Side-chain changes in a minibinder for CheW

The target is the bacterial purine-binding chemotaxis protein CheW.

Target sequence: MKSVIFTLGDKEYGVDISEVREVIRLRPITRIPDTADFVEGVISLRGKVVPLINLRVRLGMDKTVLPKTGRIIITRVDSHSVGVIVDSVADVVSLDQASVTPPDEMLKDAEYLVGVARIGERLIIMTDIGKLLRGDIGSHIKKVHDRVEIRKKE

Starting binder sequence: MSPEEEEEFSERLEELLEKGTEEEVEAILQEYREYGFEPINLEILAAMFPKNKVLISFVEKYGYNQ

Folding the sequences together gives this model.
């Protein structure tokens, strides 16, 4: 099983490669008024509007200027694409399922943070993007899609 | 490459990865790499089209974990 490794701050996170459609560089983002603070805005990708989630903000980290190494992970877990903004994308690694331990109290805040894997000296915080998109974040994403779909038809 | 050109390219790429000849697949993968798409996306494409042997060989040669 392969995972895409990305960073937020000084920590590494993993997402199952099957939940990722592609990784793209940051590009100009169209802000949408009256959205949650973790909704950065939208971009256009292949004729579709893709809402962007600032995962650093969602996890309660300091909001900073997005670094030039910043990337957008485009998901494929639902019928609508959603982008997740991360500080960088490090690599793809193979993970042994048996090496993933349950989250400790530092990870208890979000059900989409599902455990910790060790690869040599690296500790990888594993994520479930499907849970991310179906929880509270999902309702905010749907709201953005609905507002943009109306404009697109005009 | 404009957003419209990227969109058209991405559609052609996926079609060829699914139905293209080995020669067509090789050519479009070289084009993909030359346009400066993120190298990690080769690993992601391999996950999407795990039966495409030309793609798998290409990823082994130019993949992100090399």
């Amino acid at each position: 099983m392969k995972s895409v490794i990305f960073t937020l701050g000084d920590k590494e996170y993993g997402v199952d490669i099957s939940e990722v459609r592609e990784v793209i560089r940051l590009r100009p983002i169209t802000r949408i008024p009256d959205t949650a603070d973790f909704v950065e805005g939208v971009i256009s990708l292949r004729g579709k509007v893709v809402p962007l989630i600032n995962l650093r903000v969602r996890l309660g980290m300091d909001k900073t200027v997005l670094p030039k190494t910043g990337r957008i992970i485009i998901t494929r877990v639902d019928s609508h694409s959603v982008g997740v903004i991360v500080d960088s994308v490090a690599d793809v690694v193979s993970l042994d399922q048996a090496s993933v331990t349950p989250p400790d109290e530092m990870l208890k805040d979000a059900e989409y943070l599902v455990g910790v894997a060790r690869i040599g000296e690296r500790l990888i915080i594993m994520t479930d993007i499907g849970k991310l998109l179906r929880g509270d974040i999902g309702s905010h994403i749907k709201k953005v899609h609905d507002r943009v779909e109306i404009r697109k038809k005009e | 490459m404009s957003p419209e050109e990227e969109e058209e390219f991405s559609e052609r790429l996926e079609e060829l990865l699914e139905k293209g000849t080995e020669e067509e697949v090789e050519a479009i993968l070289q084009e993909y790499r030359e346009y400066g798409f993120e190298p990690i996306n080769l690993e992601i494409l391999a996950a999407m089209f795990p039966k495409n042997k030309v793609l798998i060989s290409f990823v082994e040669k130019y993949g992100y974990n090399q």

All structures and binding outcomes here are computed predictions, not measurements.

Variant 1. The binder takes two changes: glutamate 11 to threonine in helix 1, and alanine 47 to valine in helix 3. Glu11 has no lasting target contact, while Ala47 rests against target Ile17. Relative to the starting design, the pair is predicted to favor complex formation. Thr11 grazes target Arg46, and Val47 stays on Ile17. Valine may cover that hydrophobic side chain more fully, but the effects cannot be separated. This variant becomes the baseline, the best design so far.

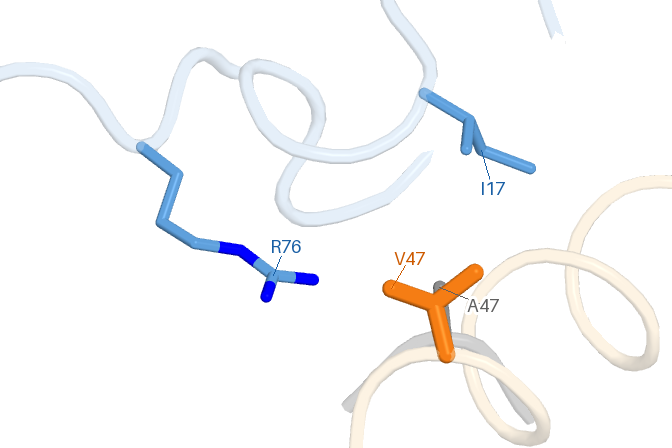
Alanine 47 to valine near target Ile17 and Arg76, with the old side chain gray, the new one orange and target residues blue. Here and below, any dashes link polar atoms that lie close in one sampled model; the text follows the consensus of the predictions, so the two can differ.

Variant 2. Glutamate 7 to aspartate shortens an acid in helix 1. Glu7 forms a salt bridge with target Arg27, packs against Leu45 and Arg46, and hydrogen-bonds to the Arg46 backbone. With aspartate introduced, predicted affinity rises. Asp7 keeps all these contacts, while binder Pro3 and Glu6 now reach Arg27 too. The shorter side chain probably lets the helix settle closer. The change joins the baseline.

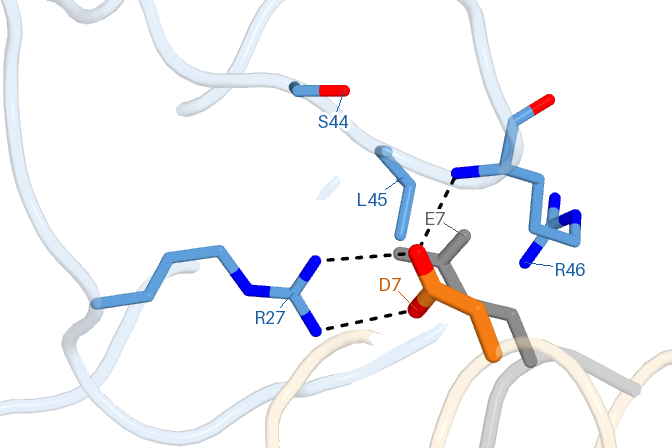
Glutamate 7 to aspartate beside target Arg27, Leu45 and Arg46.

Variant 3. The changes are glutamate 6 to tyrosine and asparagine 41 to proline. Glu6 pairs with target Arg25 and Arg27; Asn41, in helix 3, lies against target Val23 and hydrogen-bonds to its backbone. Under this variant, interaction is expected to be strongly disfavored. Tyr6 trades its salt bridges for a hydrogen bond to target Glu22 and packing on Ile24. Pro41 only brushes Val23, and binder Ile40 loses target Val4 and Val23. Lost charge pairing and proline's inability to donate a hydrogen bond may both contribute.

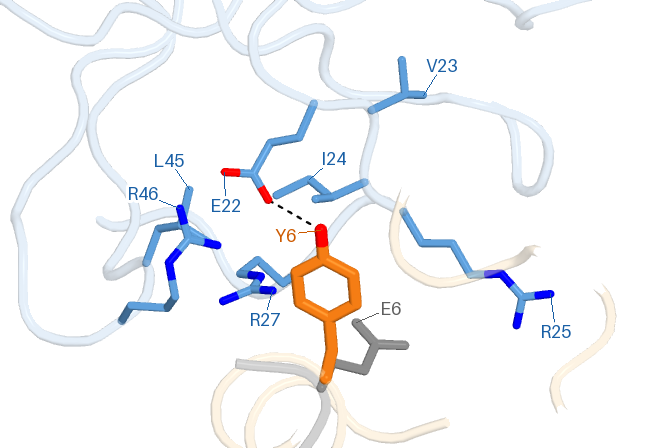
Glutamate 6 to tyrosine near target Glu22, Ile24, Arg25 and Arg27.

Variant 4. Serine 10 to aspartate adds a charge to helix 1, where Ser10 lightly touches target Arg46. When this is modeled, the complex is greatly destabilized. Asp10 forms a salt bridge with Arg46 but also sits close to target Glu22. Repulsion between the acids probably outweighs the new pairing.

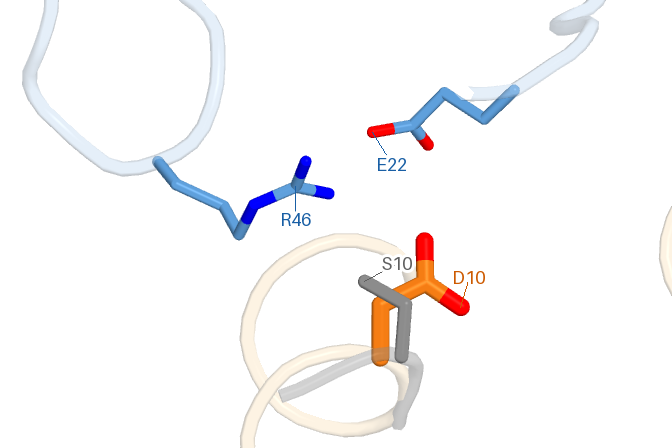
Serine 10 to aspartate near target Glu22 and Arg46.

Variant 5. Glutamate 14 to glutamine neutralizes a helix 1 residue that forms a salt bridge with target Arg21. Relative to the baseline, the change seems to disfavor complex formation in the model. Gln14 finds no stable partner. Since the side chains are similar in size, the charge is probably what matters.

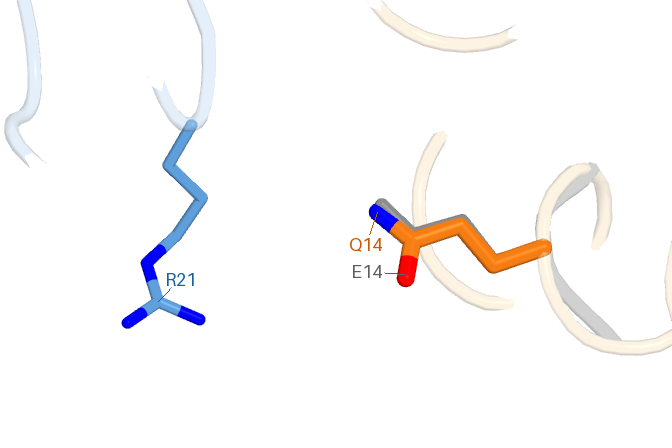
Glutamate 14 to glutamine beside target Arg21.

Variant 6. Isoleucine 44 to tryptophan comes with glutamine 66 to serine. Ile44, in helix 3, packs against target Ile17, Val20 and Glu22, and the C-terminal Gln66 touches target Val93. With these introduced, predicted affinity falls sharply. The binder can no longer be placed reliably on the target. Tryptophan may be too bulky for the space isoleucine fills, although neither change is tested alone.

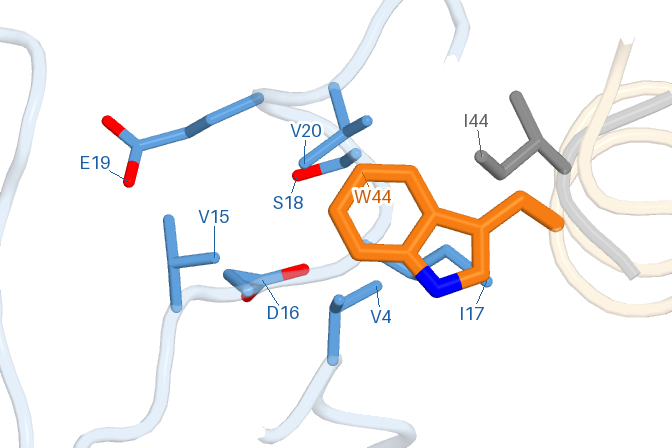
Isoleucine 44 to tryptophan, overlaid on the earlier design's pose, near target Val4, Ile17 and Val20.

Variant 7. The changes are aspartate 7 to glutamate, valine 47 to threonine and tyrosine 64 to methionine. On the target, Asp7 engages Arg27, Leu45 and Arg46, Val47 touches Ile17, and the tail residue Tyr64 lies on Asp91 and Val92. Under this variant, interaction is predicted to be disfavored. The replacements keep those contacts, and Thr47 adds a hydrogen bond to target Arg76, but binder Glu6 loses Arg27 and Met48 loses Arg76. Undoing the gain of variant 2 could account for the decline.

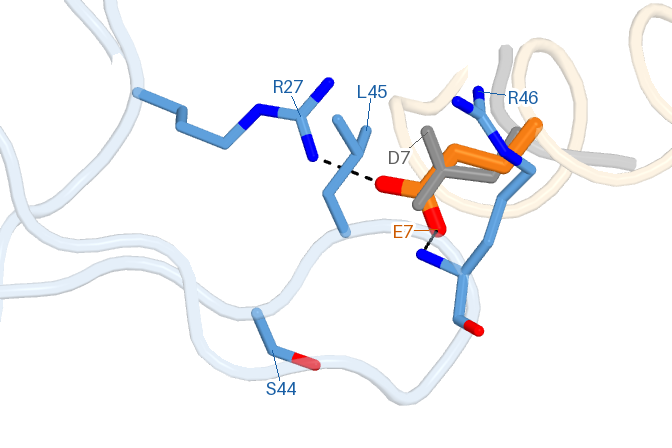
Aspartate 7 to glutamate beside target Arg27, Leu45 and Arg46.

Variant 8. Glutamine 66 to glutamate alters the binder's last residue, which rests on target Val93. When this is modeled, the complex is essentially unaffected. Glu66 holds no regular contact, while binder Glu14 gains a salt bridge with target Arg46. The terminal contact appears dispensable. The baseline stays as it is.

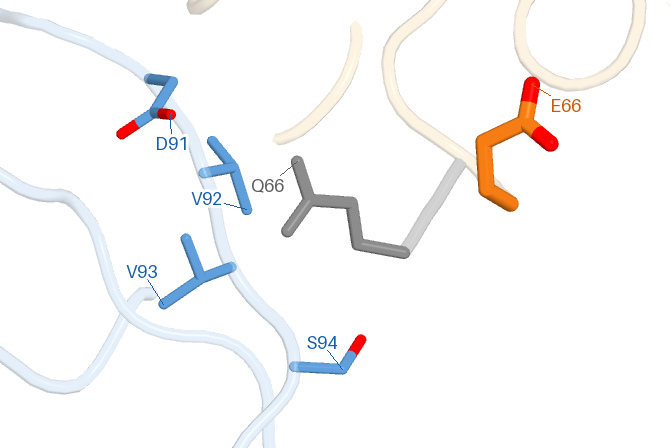
Glutamine 66 to glutamate near target Val92, Val93 and Ser94.

Variant 9. Aspartate 7 to lysine is paired with asparagine 41 to glycine. Asp7 bridges to target Arg27 and bonds to the Arg46 backbone, while Asn41 bonds to the backbone of target Val23. Relative to the baseline, the pair is predicted to strongly disfavor complex formation. No dependable binding arrangement emerges. Lysine brings positive charge toward arginines, and glycine removes a hydrogen-bonding side chain; either could be responsible.

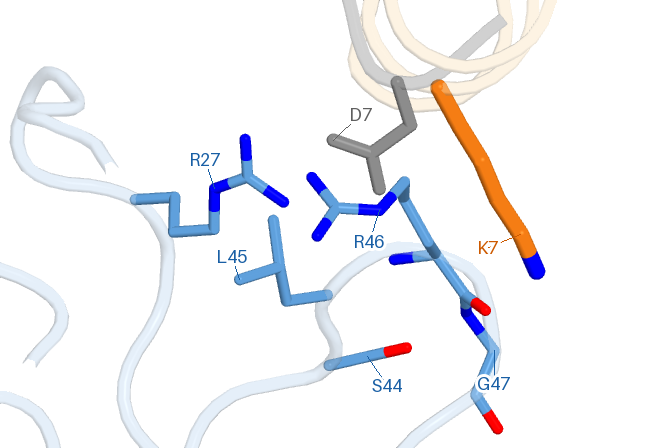
Aspartate 7 to lysine, overlaid on the earlier design's pose, near target Arg27, Leu45 and Arg46.

Variant 10. The changes are glutamate 8 to alanine and isoleucine 40 to valine. Glu8, in helix 1, has no regular target partner; Ile40, in helix 3, sits against strand residues Val4, Val23, Val89 and Val92 of the target. With these introduced, predicted affinity rises. Ala8 remains out of contact, Val40 touches the same valines, and binder Met48 leaves target Arg76. Valine may fit more comfortably, or alanine may steady its helix, but the contacts do not decide this. Both changes enter the baseline.

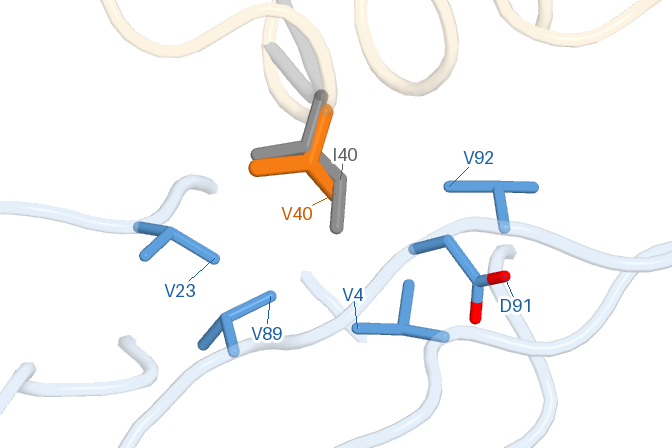
Isoleucine 40 to valine among target Val4, Val23, Val89 and Val92.

Variant 11. Glutamate 43 to leucine replaces a helix 3 residue that pairs with target Lys2 and packs against Val92. Under this variant, interaction is expected to be about the same. Leu43 keeps Val92 but gives up the salt bridge, and binder Tyr64 leaves target Asp91 and Val92 to hydrogen-bond with Lys2. These exchanges may roughly cancel. The change is not retained here.

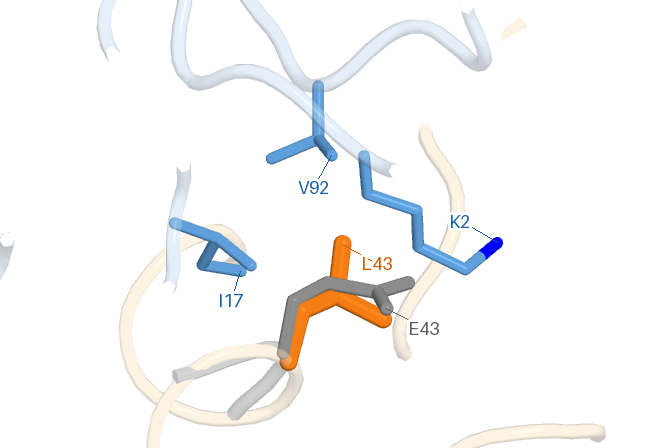
Glutamate 43 to leucine near target Lys2, Ile17 and Val92.

Variant 12. Aspartate 7 to glutamate is now made alone, at the residue contacting target Arg27, Leu45 and Arg46. When it is modeled, the complex is destabilized. Glu7 preserves those contacts, but binder Pro3 and Glu6 lose Arg27, and a new salt bridge from binder Glu38 to target Arg25 does not compensate. This mirrors variant 2 and suggests that the acid's length positions its neighbors.

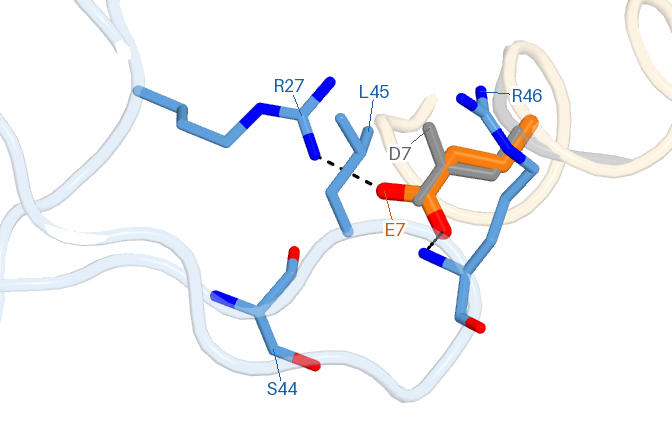
Aspartate 7 to glutamate near target Arg27, Ser44, Leu45 and Arg46.

Variant 13. Glutamate 6 to valine accompanies aspartate 7 to glutamate. Glu6 pairs with target Arg25 and Arg27, and Asp7 engages Arg27, Leu45 and Arg46. Relative to the baseline, the model has these changes strongly disfavoring complex formation. Val6 makes no lasting contact, and Glu7 stops packing against Arg46, though it keeps the backbone bond. The decline exceeds that of variant 12, which points to the lost acid at position 6 as an added cost.

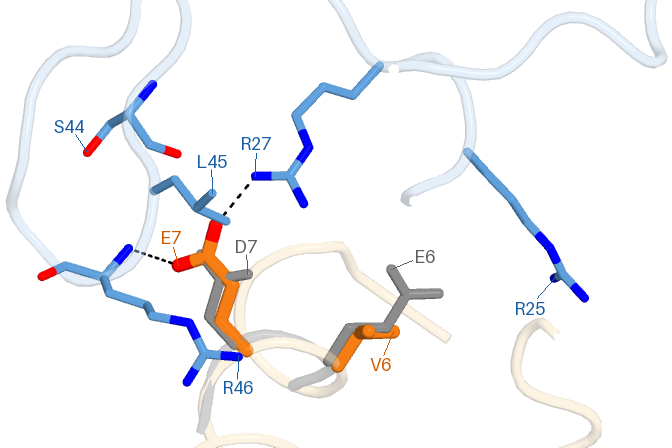
Glutamate 6 to valine and aspartate 7 to glutamate near target Arg25, Arg27 and Arg46.

Variant 14. Glutamate 14 to glutamine is made on the updated baseline, where Glu14 still pairs with target Arg21. With glutamine introduced, predicted affinity falls. Gln14 again lacks a partner and no other contact is lost, strengthening the inference that this salt bridge contributes.

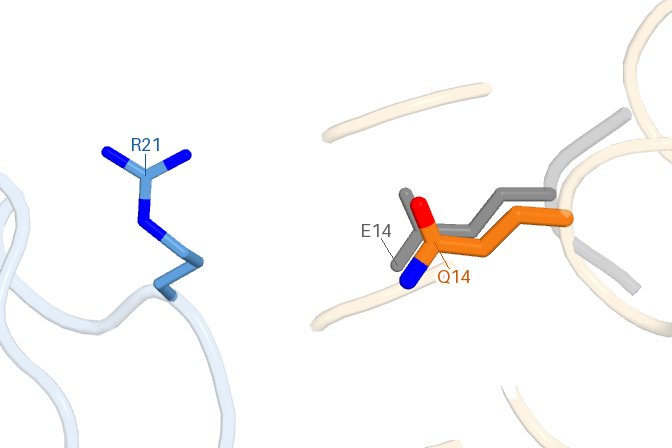
Glutamate 14 to glutamine next to target Arg21.

Variant 15. The changes are glycine 36 to leucine, in a loop, and methionine 48 to asparagine, in helix 3. Gly36 skims target Arg25, and Met48 now lies against target Arg21. Under this variant, interaction is predicted to be largely unaffected. Leu36 still only skims Arg25, Asn48 hydrogen-bonds to target Arg76, and binder Glu38 stops packing on target Arg71. Both positions look tolerant, and neither change is kept.

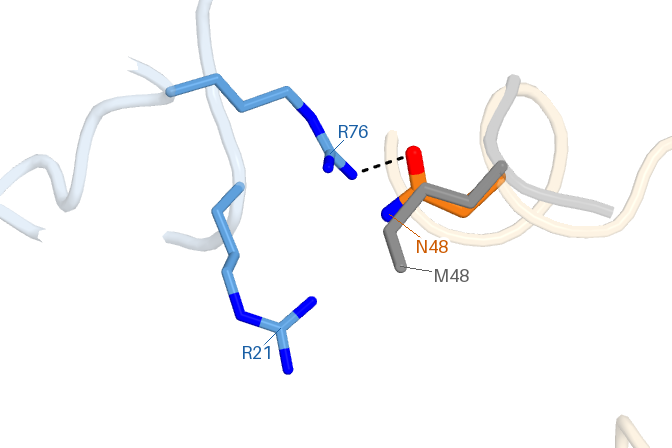
Methionine 48 to asparagine near target Arg21 and Arg76.

Variant 16. Valine 40 to aspartate puts an acid where the binder meets target Val4, Val23, Val89 and Val92. When this is modeled, the complex is severely destabilized. The binder has no credible docked position. Burying a carboxylate among valines would strip away its water without supplying a countercharge, which likely explains the result.

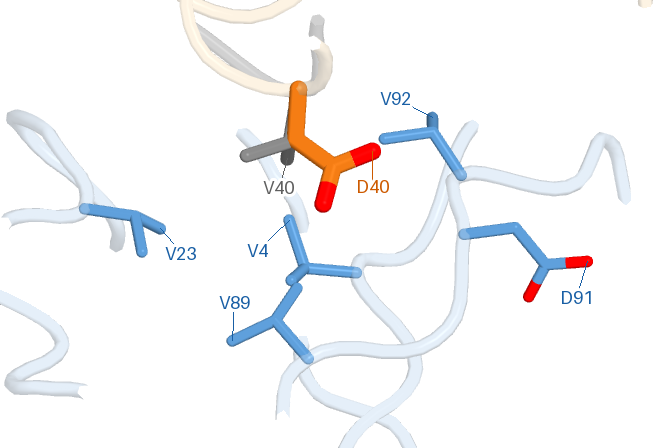
Valine 40 to aspartate among target Val4, Val23, Val89, Asp91 and Val92.

Variant 17. The changes are arginine 12 to lysine, tyrosine 32 to phenylalanine and methionine 48 to arginine. Arg12 in helix 1 and Tyr32 in helix 2 make no sustained target contact, while Met48 touches target Arg21. Relative to the baseline, they seem to leave predicted complex formation unaffected. Lys12 and Phe32 stay uninvolved. Arg48 hydrogen-bonds to the Arg21 backbone but brings like charges together, perhaps offsetting the benefit. None is carried forward.

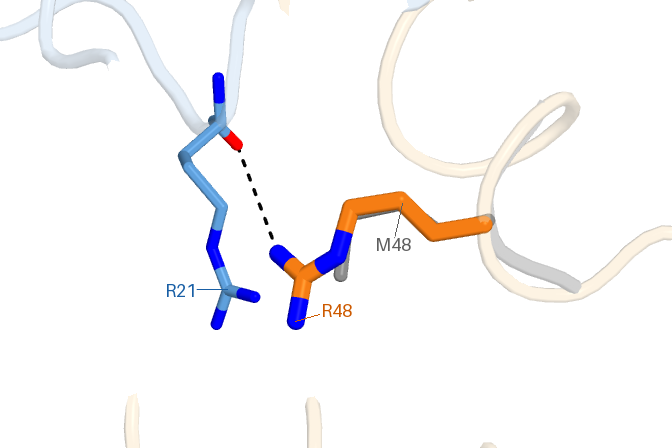
Methionine 48 to arginine beside target Arg21.

Variant 18. The changes are phenylalanine 37 to leucine, glutamate 43 to leucine and lysine 61 to arginine. Phe37, in a loop, and Lys61, in helix 4, have no regular target partners; Glu43 contacts target Lys2 and Val92. With these introduced, predicted affinity rises. Leu43 keeps only Val92, while Leu37 and Arg61 remain out of contact. Binder Asn41 gains packing on target Glu22, but Glu6, Val40 and Tyr64 lose target Arg27, Val23 and Asp91, respectively. Leu43 alone is neutral in variant 11, so the other changes or the combination probably matter, in a way the contacts leave unclear. All three join the baseline.

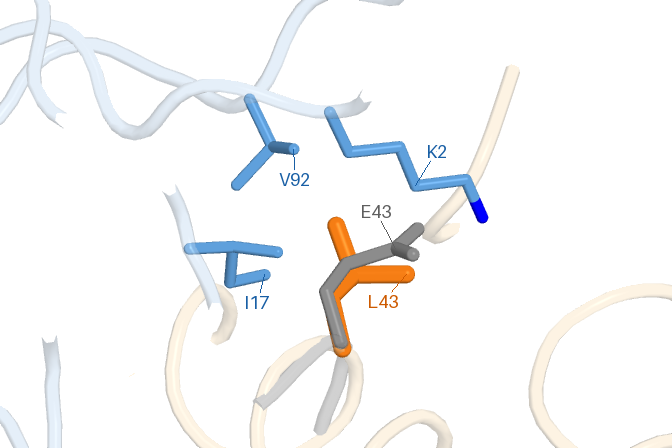
Glutamate 43 to leucine beside target Lys2, Ile17 and Val92.

Variant 19. Arginine 33 to tyrosine alters a helix 2 residue with no sustained target contact. Under this variant, interaction is expected to be disfavored. Tyr33 does not engage the target either, and binder Val40 regains target Val23. The contacts do not account for the decline, and Arg33 stays.

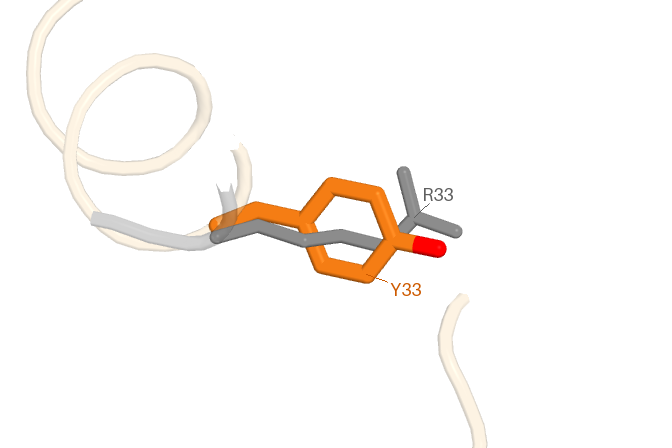
Arginine 33 to tyrosine, with no target residue near enough to be drawn.

The best design overall is variant 18, predicted to bind far better than the starting design, with a confidently modeled interface. It differs from the start at Asp7, Ala8, Thr11, Leu37, Val40, Leu43, Val47 and Arg61.

Final binder sequence: MSPEEEDAFSTRLEELLEKGTEEEVEAILQEYREYGLEPVNLLILAVMFPKNKVLISFVERYGYNQ

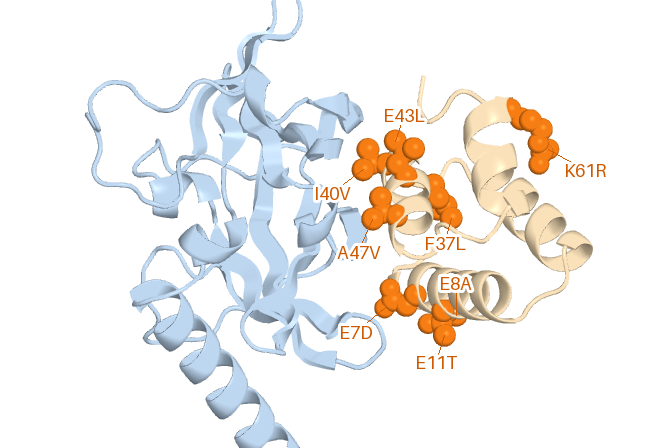
The final complex, with the target pale blue, the binder pale orange and side chains that differ from the start as orange spheres.

The predictions favor a binder whose helix 3 presents compact hydrophobic side chains: valine at 40 against target Val4, Val89 and Val92, isoleucine at 44 against Ile17 and Val20, and valine at 47 against Ile17. Among these, binder Asn41 hydrogen-bonds to the backbone of target Val23. Position 43 accepts glutamate or leucine, and position 48 tolerates varied chemistry.

They also favor well-placed acids facing the target's arginines: binder Glu6 at Arg25, Asp7 at Arg27 and the Arg46 backbone, and Glu14 at Arg21. Aspartate is preferred to glutamate at position 7. Binder Glu38 pairs with target Arg71, though no variant tests it.

The predictions argue against an acid at binder position 10, close to target Glu22, or at 40, among the valines, and against removing the charge at 6 or 14. Tryptophan at 44, lysine at 7, and proline or glycine at 41 are also suspect, although each appears only alongside another change.